Editing a minibinder against an Actinomyces acetyltransferase

The target is a GNAT family acetyltransferase from Actinomyces, possibly a single domain of it.

Target sequence: MTFLRTAVASDLAALNEICVRTAAYGRDITPQMSRPELVGAVYADPYLLHDPASCFVLASGSGDEAEAGAGQGRGRALGYVVGTLDTLAFRQWFTGEYAPARLEELGLAAAGEDPESLTPTDRSYLRLLRAPAPEPAPWLGRYPAHLHIDLLEPVRRQGWGRRLVEAWIDHARERGAAGLHLGVGADNTGAIAFYEAIGLQRIGQDDGGVTMARSLRQE

Starting binder sequence: EYRFPGGFLPSRLWSKLRQNPTPEVYREVFREFRKRFRELNPDVDLSDSELFELFLDVVAFRFFFR

Computed backbone of the complex, before any changes:
């Protein structure tokens, strides 16, 4: 039985697993990494820590698990939408508090002492953890929220992606967010079409991708 | 300091790396990055090792940062 619910702290391990297993354009990036936990350290963990109310999971379980609830969330997550309603504040917290602490936990705080076993992909994710917050784009005030969504194969192509994004949008509107943005690979024509059908439009592009956004205001 | 205009490398190479980030694909894309970098920055004298570190910065911040 598959159902949507708010994420809880006990989902963290499942979110990390999903994040890693989908990071290579929907495929598992683990073969390219000596430290695959770096993926979730960048794109899962901080969202759940910063604003768990803005994180939703697509869970699967037995009828008992779906009903009972243990206070740690029912069923095992097979997909998620995570995000923040305020990207500028999120980035300031990420660089100022979250990332330094996470790097210490990982044993990677001293860049000059990085293990030789780190792959180029490990090092790419580490650069994201170590970087200062970038200069805010001019449009960030219009589209302050952002989200990430990933689904494992068993729950793909069944309308769950739309339901997750729409639930997230409803949540963000309720909380007064002015708009949202996200990035999509430029060659990912399916995802671009999907987001256009939900009401996002392309607002920018570079070598690596397309920025898509929509207003969440009623007018 | 360094010149990295939009369209620095063909988008197909960046997509290839994002889809298949193997050491072999990293090396393939780095070779084109190095060639293009030296064409655009002829007065900059960086070793291949130093260019590879710069390349990883570009990969991380243009393609993985969202």
């Amino acid at each position: 039985m598959t159902f949507l619910r708010t994420a809880v702290a006990s989902d963290l391990a499942a979110l990390n697993e999903i994040c890693v297993r989908t990071a290579a354009y929907g495929r598992d990036i683990t073969p390219q990494m000596s430290r695959p936990e770096l993926v979730g350290a960048v794109y899962a963990d901080p969202y759940l820590l910063h604003d768990p109310a803005s994180c939703f999971v697509l869970a699967s379980g037995s009828g008992d698990e779906a009903e009972a609830g243990a206070g740690q969330g029912r069923g095992r997550a097979l997909g998620y939408v995570v995000g923040t309603l305020d990207t500028l504040a999120f980035r300031q917290w990420f660089t100022g508090e979250y990332a330094p602490a996470r790097l210490e936990e990982l044993g990677l705080a001293a860049a000059g002492e990085d293990p030789e076993s780190l792959t180029p992909t490990d090092r790419s994710y580490l650069r994201l953890l170590r970087a200062p917050a970038p200069e805010p784009a001019p449009w960030l005030g219009r589209y302050p929220a952002h989200l990430h969504i990933d689904l494992l194969e068993p729950v793909r192509r069944q309308g769950w992606g739309r339901r997750l994004v729409e639930a997230w949008i409803d949540h963000a509107r309720e909380r007064g967010a002015a708009g949202l943005h996200l990035g999509v690979g430029a060659d990912n024509t399916g995802a671009i079409a999907f987001y256009e059908a939900i009401g996002l439009q392309r607002i920018g592009q570079d070598d690596g991708g397309v920025t898509m956004a929509r207003s969440l205001r009623q007018e | 300091e360094y010149r990295f205009p939009g369209g620095f490398l063909p988008s197909r190479l960046w997509s290839k790396l994002r889809q298949n980030p193997t050491p072999e694909v990293y090396r393939e894309v780095f070779r084109e990055f190095r060639k293009r970098f030296r064409e655009l920055n002829p007065d900059v004298d960086l070793s291949d090792s130093e260019l590879f570190e710069l390349f990883l910065d570009v990969v991380a911040f243009r393609f993985f940062f969202r």

All structures here are computed, so every effect on binding is a prediction rather than a measurement.

Round 1 makes the binder edits p.Thr22Ser and p.Asp57Ser. Predicted binding is far weaker, and the starting design remains the parent, the best design so far. In the parent, loop residue Thr22 rests against target Gln32, while Asp57 in helix 3 forms a salt bridge with target Arg127. The variant cannot be placed reliably on the target. Losing the negative charge seems more serious than losing threonine's methyl group, but the edits are not tested separately.

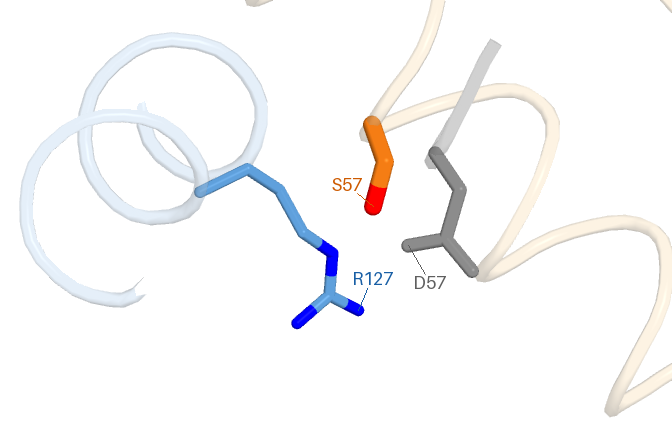
Binder edit p.Asp57Ser, with the old side chain in gray, the new one in orange and target Arg127 in blue. In every panel, a dashed line is a polar contact in that particular model; the description keeps to bonds found in a majority of the models.

Round 2 tries p.Pro21Leu and p.Leu56Met, and predicted binding is essentially unchanged. In the loop, Leu21 still touches target Ile29 and Gln32 but lacks proline's backbone hydrogen bond to target Thr121. In helix 3, the longer Met56 keeps contact with target Arg123 and Arg127 and also reaches Pro120. Hydrogen bonds to target Asp207 and Gly208 disappear elsewhere, so gains and losses may cancel. The parent stays.

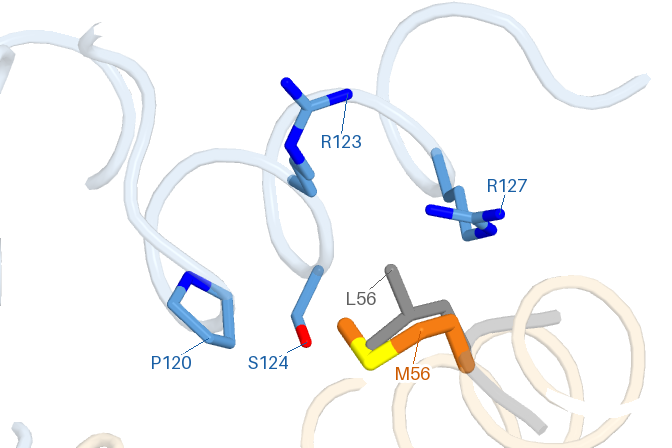
Binder edit p.Leu56Met beside target Pro120, Arg123, Ser124 and Arg127.

Round 3 pairs p.Glu53Lys with p.Phe61Ile, both in helix 3, and gives much weaker predicted binding. The parent's Glu53 forms salt bridges with target Arg123 and Arg127, and its Phe61 lies against target Ala131. No dependable bound structure emerges. A lysine facing those arginines would probably be repelled, although removing the aromatic ring may also contribute.

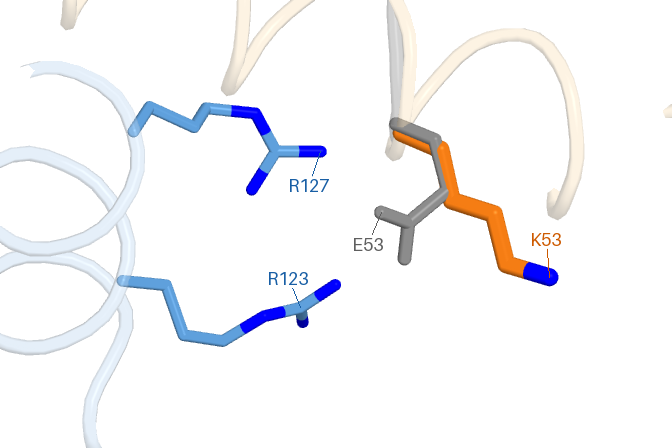
Binder edit p.Glu53Lys near target Arg123 and Arg127, with the variant overlaid on the parent's pose.

In round 4, p.Glu53Asp and p.Leu56Val weaken predicted binding. Both positions face target Arg123 and Arg127 in the parent, and the variant's contacts are uncertain. Aspartate keeps the charge and valine stays hydrophobic, but each is shorter, so together they may reach the target helix less well.

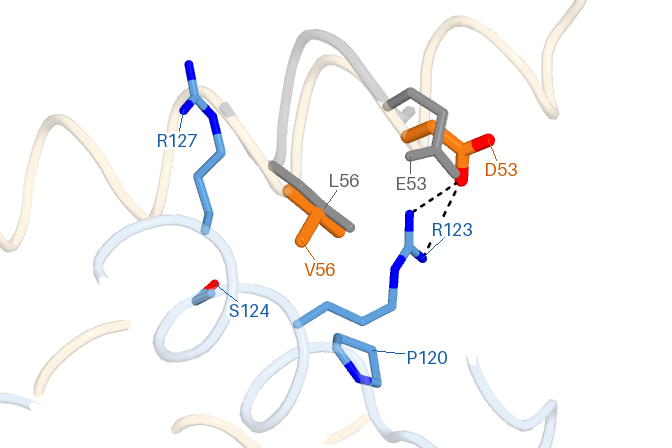
Binder edits p.Leu56Val and p.Glu53Asp with target Pro120, Arg123, Ser124 and Arg127.

Round 5 combines p.Ser11Asp with p.Asp57Ser. Predicted binding is far weaker, with no trustworthy placement of the binder. The parent's Ser11, in helix 1, only grazes target Asp207, whereas Asp57 pairs with target Arg127. Since round 1 shares both p.Asp57Ser and the large drop, the lost salt bridge is the likelier cause.

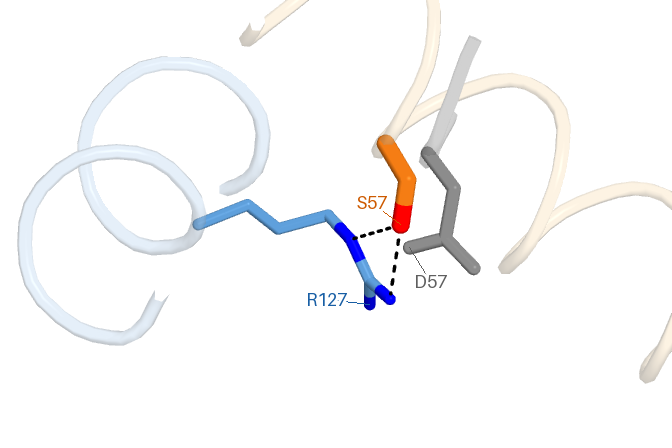
Binder edit p.Asp57Ser opposite target Arg127.

Round 6 introduces p.Leu56Asp and p.Phe63Tyr, leaving predicted binding much weaker. In the parent's helix 3, Leu56 lies along target Arg123 and Arg127, and Phe63 covers target Asp207 and Gly208. The new contacts are unresolved. An acid might seem suited to arginines, but position 56 may instead need to cover their nonpolar stems. The added hydroxyl at 63 could also be responsible.

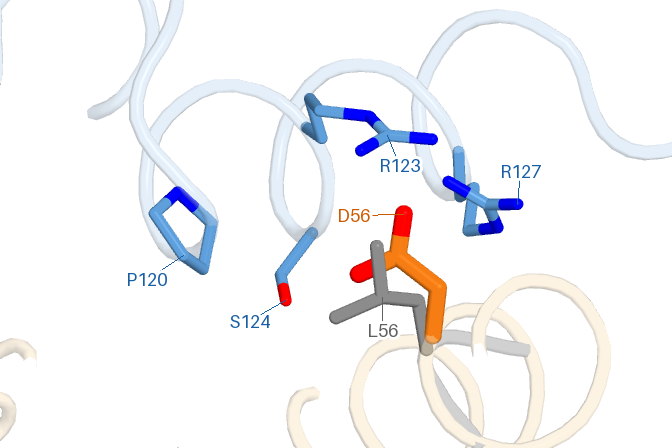
Binder edit p.Leu56Asp, overlaid on the parent's pose, with target Pro120, Arg123, Ser124 and Arg127.

With p.Leu9Ile, p.Phe52Leu and p.Phe63Trp in round 7, predicted binding is again far weaker. The parent's loop residue Leu9 just brushes target Asp207, and Phe52 in helix 3 has only glancing contact with target Pro120 and Arg123. Phe63 is more engaged, so a bulkier tryptophan may crowd the target around Asp207 and Gly208. Without a reliable model of the complex, that remains a guess.

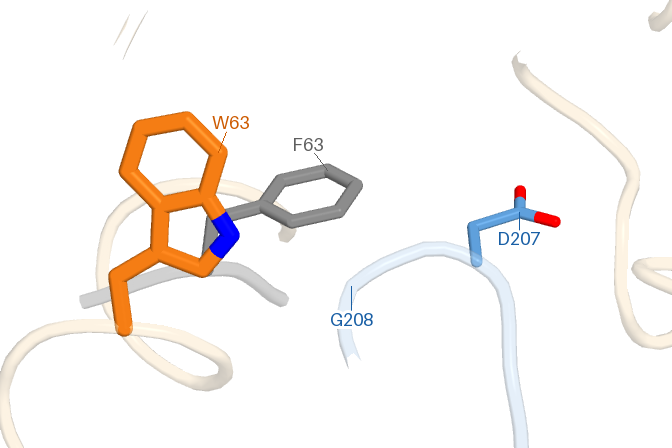
Binder edit p.Phe63Trp next to target Asp207 and Gly208.

Round 8 applies p.Gln19Asp, p.Glu53Asp and p.Ala60Gly, and predicted binding is weaker. Gln19 in helix 1 contacts target Tyr25, Arg27 and Asp187, but Asp19 holds none of them. Gly60 in helix 3 gives up nearly all of alanine's packing against target Ser124, Arg127 and Leu128. Asp53 retains the salt bridge to target Arg127 but not to Arg123. The binder shifts and loses backbone hydrogen bonds to target Asp207, so the cost may be spread across several sites.

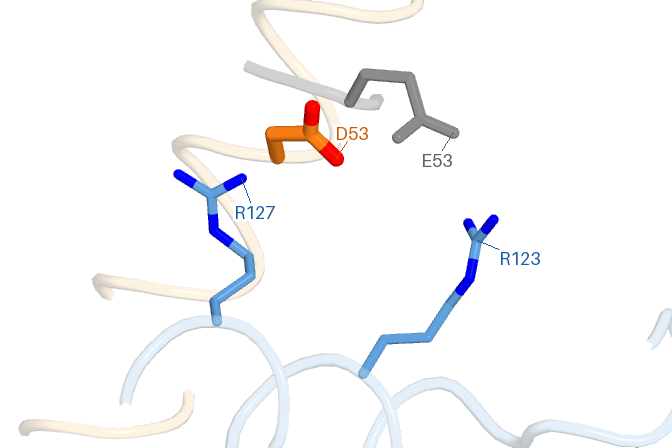
Binder edit p.Glu53Asp facing target Arg123 and Arg127.

Round 9 pairs p.Glu53Asp with p.Phe61Arg. Predicted binding is stronger, and this variant becomes the parent. Asp53 keeps salt bridges to target Arg123 and Arg127. Arg61 trades phenylalanine's contact with target Ala131 for a salt bridge to target Asp206 and packing against Gly208. The binder shifts, bringing its Phe52 against target Arg123 while its Ser15 lets go of target Asp187. The new charge pair is a plausible source of the gain, though neither edit is isolated.

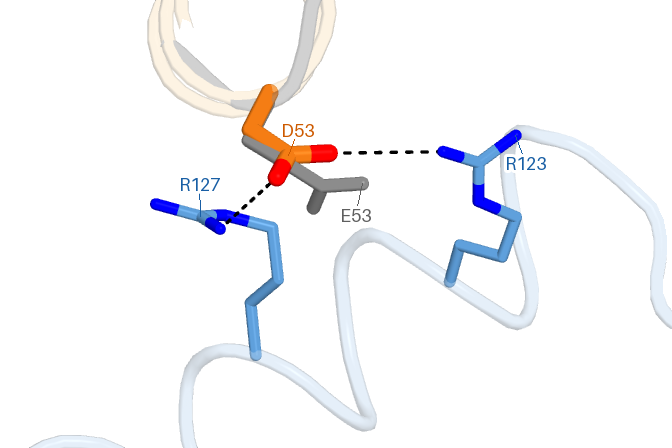
Binder edit p.Glu53Asp with target Arg123 and Arg127, the old binder overlaid on the new pose.

Round 10 tries p.Ser11Asp, p.Pro21Phe and p.Thr22Ser, which strengthen predicted binding and are all carried forward. Where Pro21 touches only target Gln32, the larger Phe21 spreads over target Ala24, Ile29 and Gln32. Ser22 gains a backbone hydrogen bond to target Gln32, while position 11 has no lasting contact before or after. Nearby, binder Pro23 meets target Pro120 and binder Tyr26 hydrogen bonds to target Thr121. Better seating of this loop appears to outweigh the backbone hydrogen bonds lost between the binder's N-terminal segment and target Asp207.

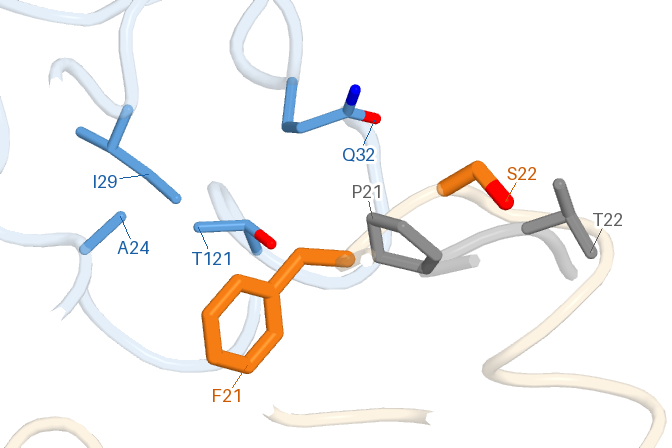
Binder edits p.Pro21Phe and p.Thr22Ser among target Ala24, Ile29, Gln32 and Thr121.

After p.Phe52Met and p.Asp57Glu in round 11, predicted binding is about the same. Phe52's packing against target Pro120 and Arg123 dwindles to a light touch on Arg123, and Glu57 only skims target Arg127, without the salt bridge. The contacts do not explain why this costs so little, but that bridge seems dispensable here, with the negative charge retained. The parent is kept.

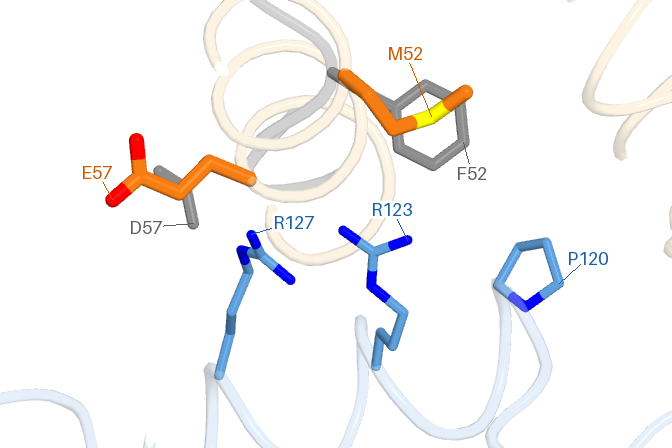
Binder edits p.Phe52Met and p.Asp57Glu with target Pro120, Arg123 and Arg127.

Round 12 makes p.Tyr26Arg, p.Leu56Tyr and p.Asp57His. Predicted binding is much weaker, and the bound arrangement is uncertain. In the parent, Tyr26 in helix 2 sits on target Pro120 and Thr121, Leu56 on target Pro120 and Arg123, and Asp57 on target Arg127. The edits add positive charge, add bulk and remove an acid beside an arginine-bearing target helix, and any of these could hurt.

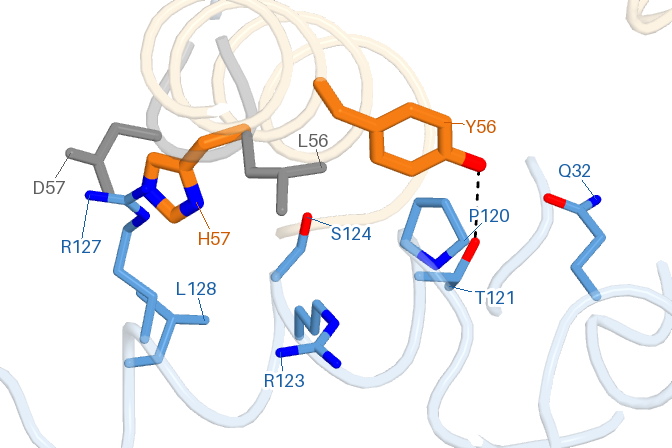
Binder edits p.Leu56Tyr and p.Asp57His amid target residues including Pro120, Arg123, Ser124 and Arg127.

In round 13, p.Ser22Asn and p.Phe52Asn yield far weaker predicted binding and no credible docked structure. The parent's Ser22 bonds to target Gln32 through the backbone, which asparagine could in principle preserve. Suspicion therefore leans toward position 52, where a small polar amide replaces the ring lying on target Pro120 and Arg123. The tolerance of nonpolar methionine in round 11 fits this reading.

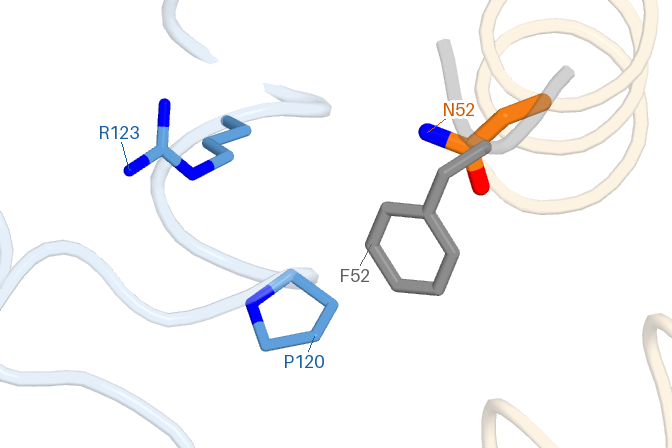
Binder edit p.Phe52Asn beside target Pro120 and Arg123.

Round 14 combines p.Phe21Met and p.Arg61Asp, and predicted binding weakens sharply. The variant's contacts cannot be assigned with confidence. Position 61 pairs with target Asp206 in the parent, so reversing its charge probably turns attraction into repulsion. Methionine at 21 may also cover target Ala24, Ile29 and Gln32 less well than a flat ring.

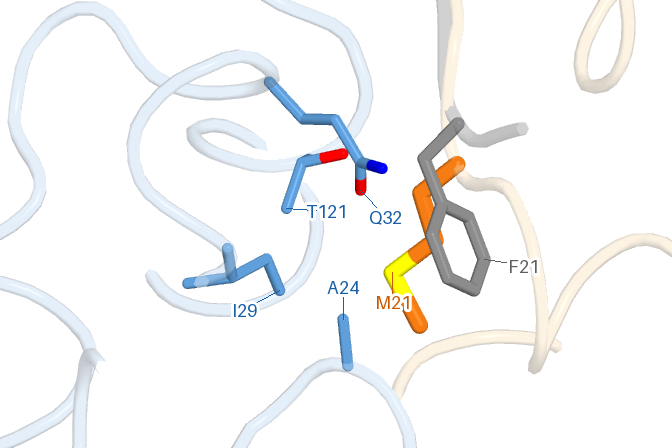
Binder edit p.Phe21Met with target Ala24, Ile29, Gln32 and Thr121.

Round 15 changes the C-terminal tail with p.Phe65Arg and p.Arg66Lys. Predicted binding is stronger, and both edits enter the parent. Phe65 makes only slight contact with target Tyr43, whereas Arg65 forms a salt bridge with target Asp206. Lys66 does what arginine does there, keeping the backbone hydrogen bond to target Tyr43, the packing against target Tyr43 and His148, and the salt bridge to target Asp150. The contacts point to position 65, although the edits are only tested together.

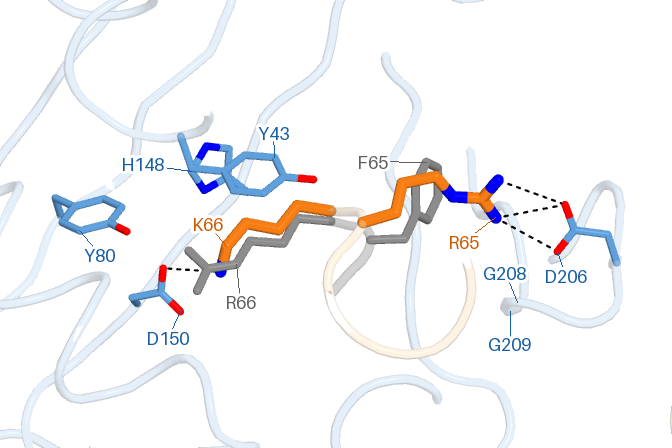
Binder edits p.Arg66Lys and p.Phe65Arg with target residues including Tyr43, His148, Asp150 and Asp206.

Round 16 introduces p.Val59Tyr, p.Ala60Tyr and p.Phe64Tyr in helix 3, and predicted binding is far weaker. The parent's Val59 grazes target Ser124, Ala60 fits against target Ser124 and Leu128, and Phe64 nestles among target Thr121, Ser124 and Tyr125. No reliable complex results, perhaps because the helices lie too close to admit larger side chains.

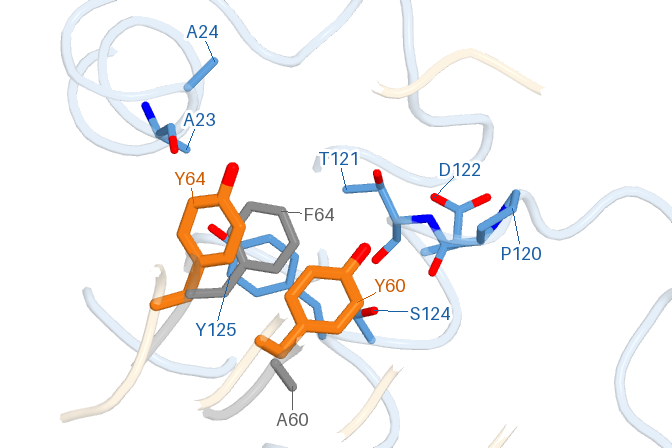
Binder edits p.Phe64Tyr and p.Ala60Tyr, overlaid on the parent's pose, near target residues including Ala23, Thr121, Ser124 and Tyr125.

With p.Phe21Trp and p.Arg65Leu, round 17 gives much weaker predicted binding. Trp21 keeps target Ile29 and Gln32 but loses Ala24. Leu65 touches target Gly183 and cannot form the salt bridge to target Asp206, which binder Arg61 takes up again. Binder Tyr26 also loses its packing against target Thr121, as does binder Asp57 against target Arg127. An oversized ring, a less positive tail, or both may be unsettling the interface.

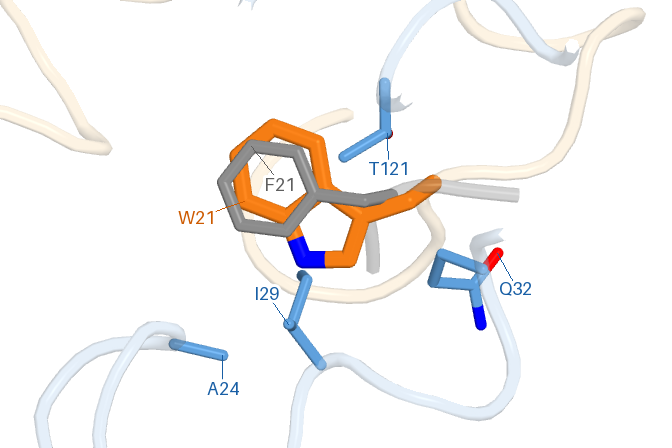
Binder edit p.Phe21Trp among target Ala24, Ile29, Gln32 and Thr121.

Round 18 tries p.Asp53Asn and p.Phe64Tyr. Predicted binding is far weaker, and the binder's position is unresolved. Asparagine removes the charge that pairs with target Arg123 and Arg127, while tyrosine adds a hydroxyl to a ring held by target Thr121, Ser124 and Tyr125. These small changes echo rounds 3 and 16, respectively, and either could account for the drop.

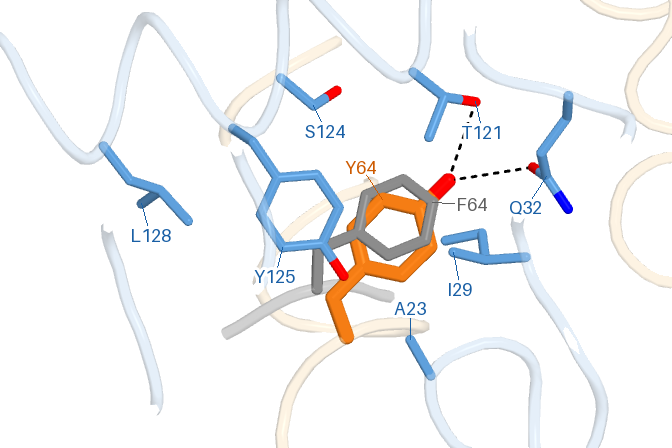
Binder edit p.Phe64Tyr surrounded by target residues including Thr121, Ser124, Tyr125 and Leu128.

The best design overall comes from round 15, with predicted binding far stronger than at the start. It carries p.Ser11Asp, p.Pro21Phe, p.Thr22Ser, p.Glu53Asp, p.Phe61Arg, p.Phe65Arg and p.Arg66Lys.

Final binder sequence: EYRFPGGFLPDRLWSKLRQNFSPEVYREVFREFRKRFRELNPDVDLSDSELFDLFLDVVARRFFRK

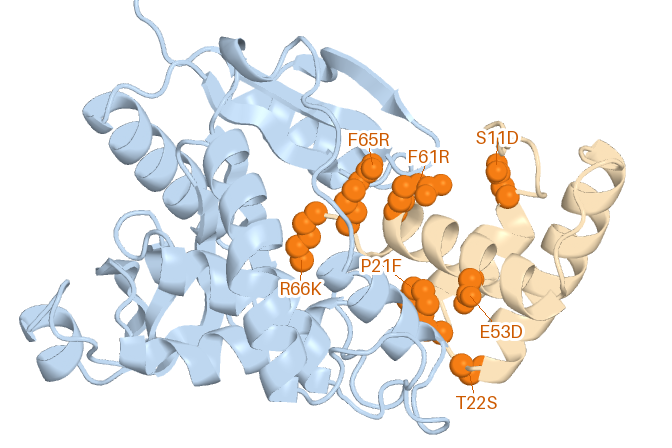
The whole final complex, with the target in pale blue, the binder in pale orange and side chains that differ from the start as orange spheres.

The predictions favor a binder that matches oppositely charged regions of this target. Acids at binder positions 53 and 57 suit the target helix bearing Arg123 and Arg127. Basic residues at binder positions 65 and 66 suit target Asp206 and Asp150, and binder Arg61 offers another partner for Asp206, though that bridge is not a steady feature of the final model.

For packing, the predictions favor phenylalanine at binder position 21 over target Ala24, Ile29 and Gln32, and sizeable nonpolar side chains at 52 and 56 against target Pro120 and Arg123. The best design also keeps Tyr26, a small Ala60 and Phe64 against the same target helix, while its Arg18 and Phe63 rest on target Tyr25.

The changes to avoid, on these predictions, are removing the negative charge at binder positions 53 or 57, placing an acid at 61, putting small polar residues at 52 or 56, and enlarging the side chains at 60, 63 or 64. Tryptophan at 21 together with leucine at 65 is also disfavored. Every round changes several residues at once, so each preference at a single position remains an inference.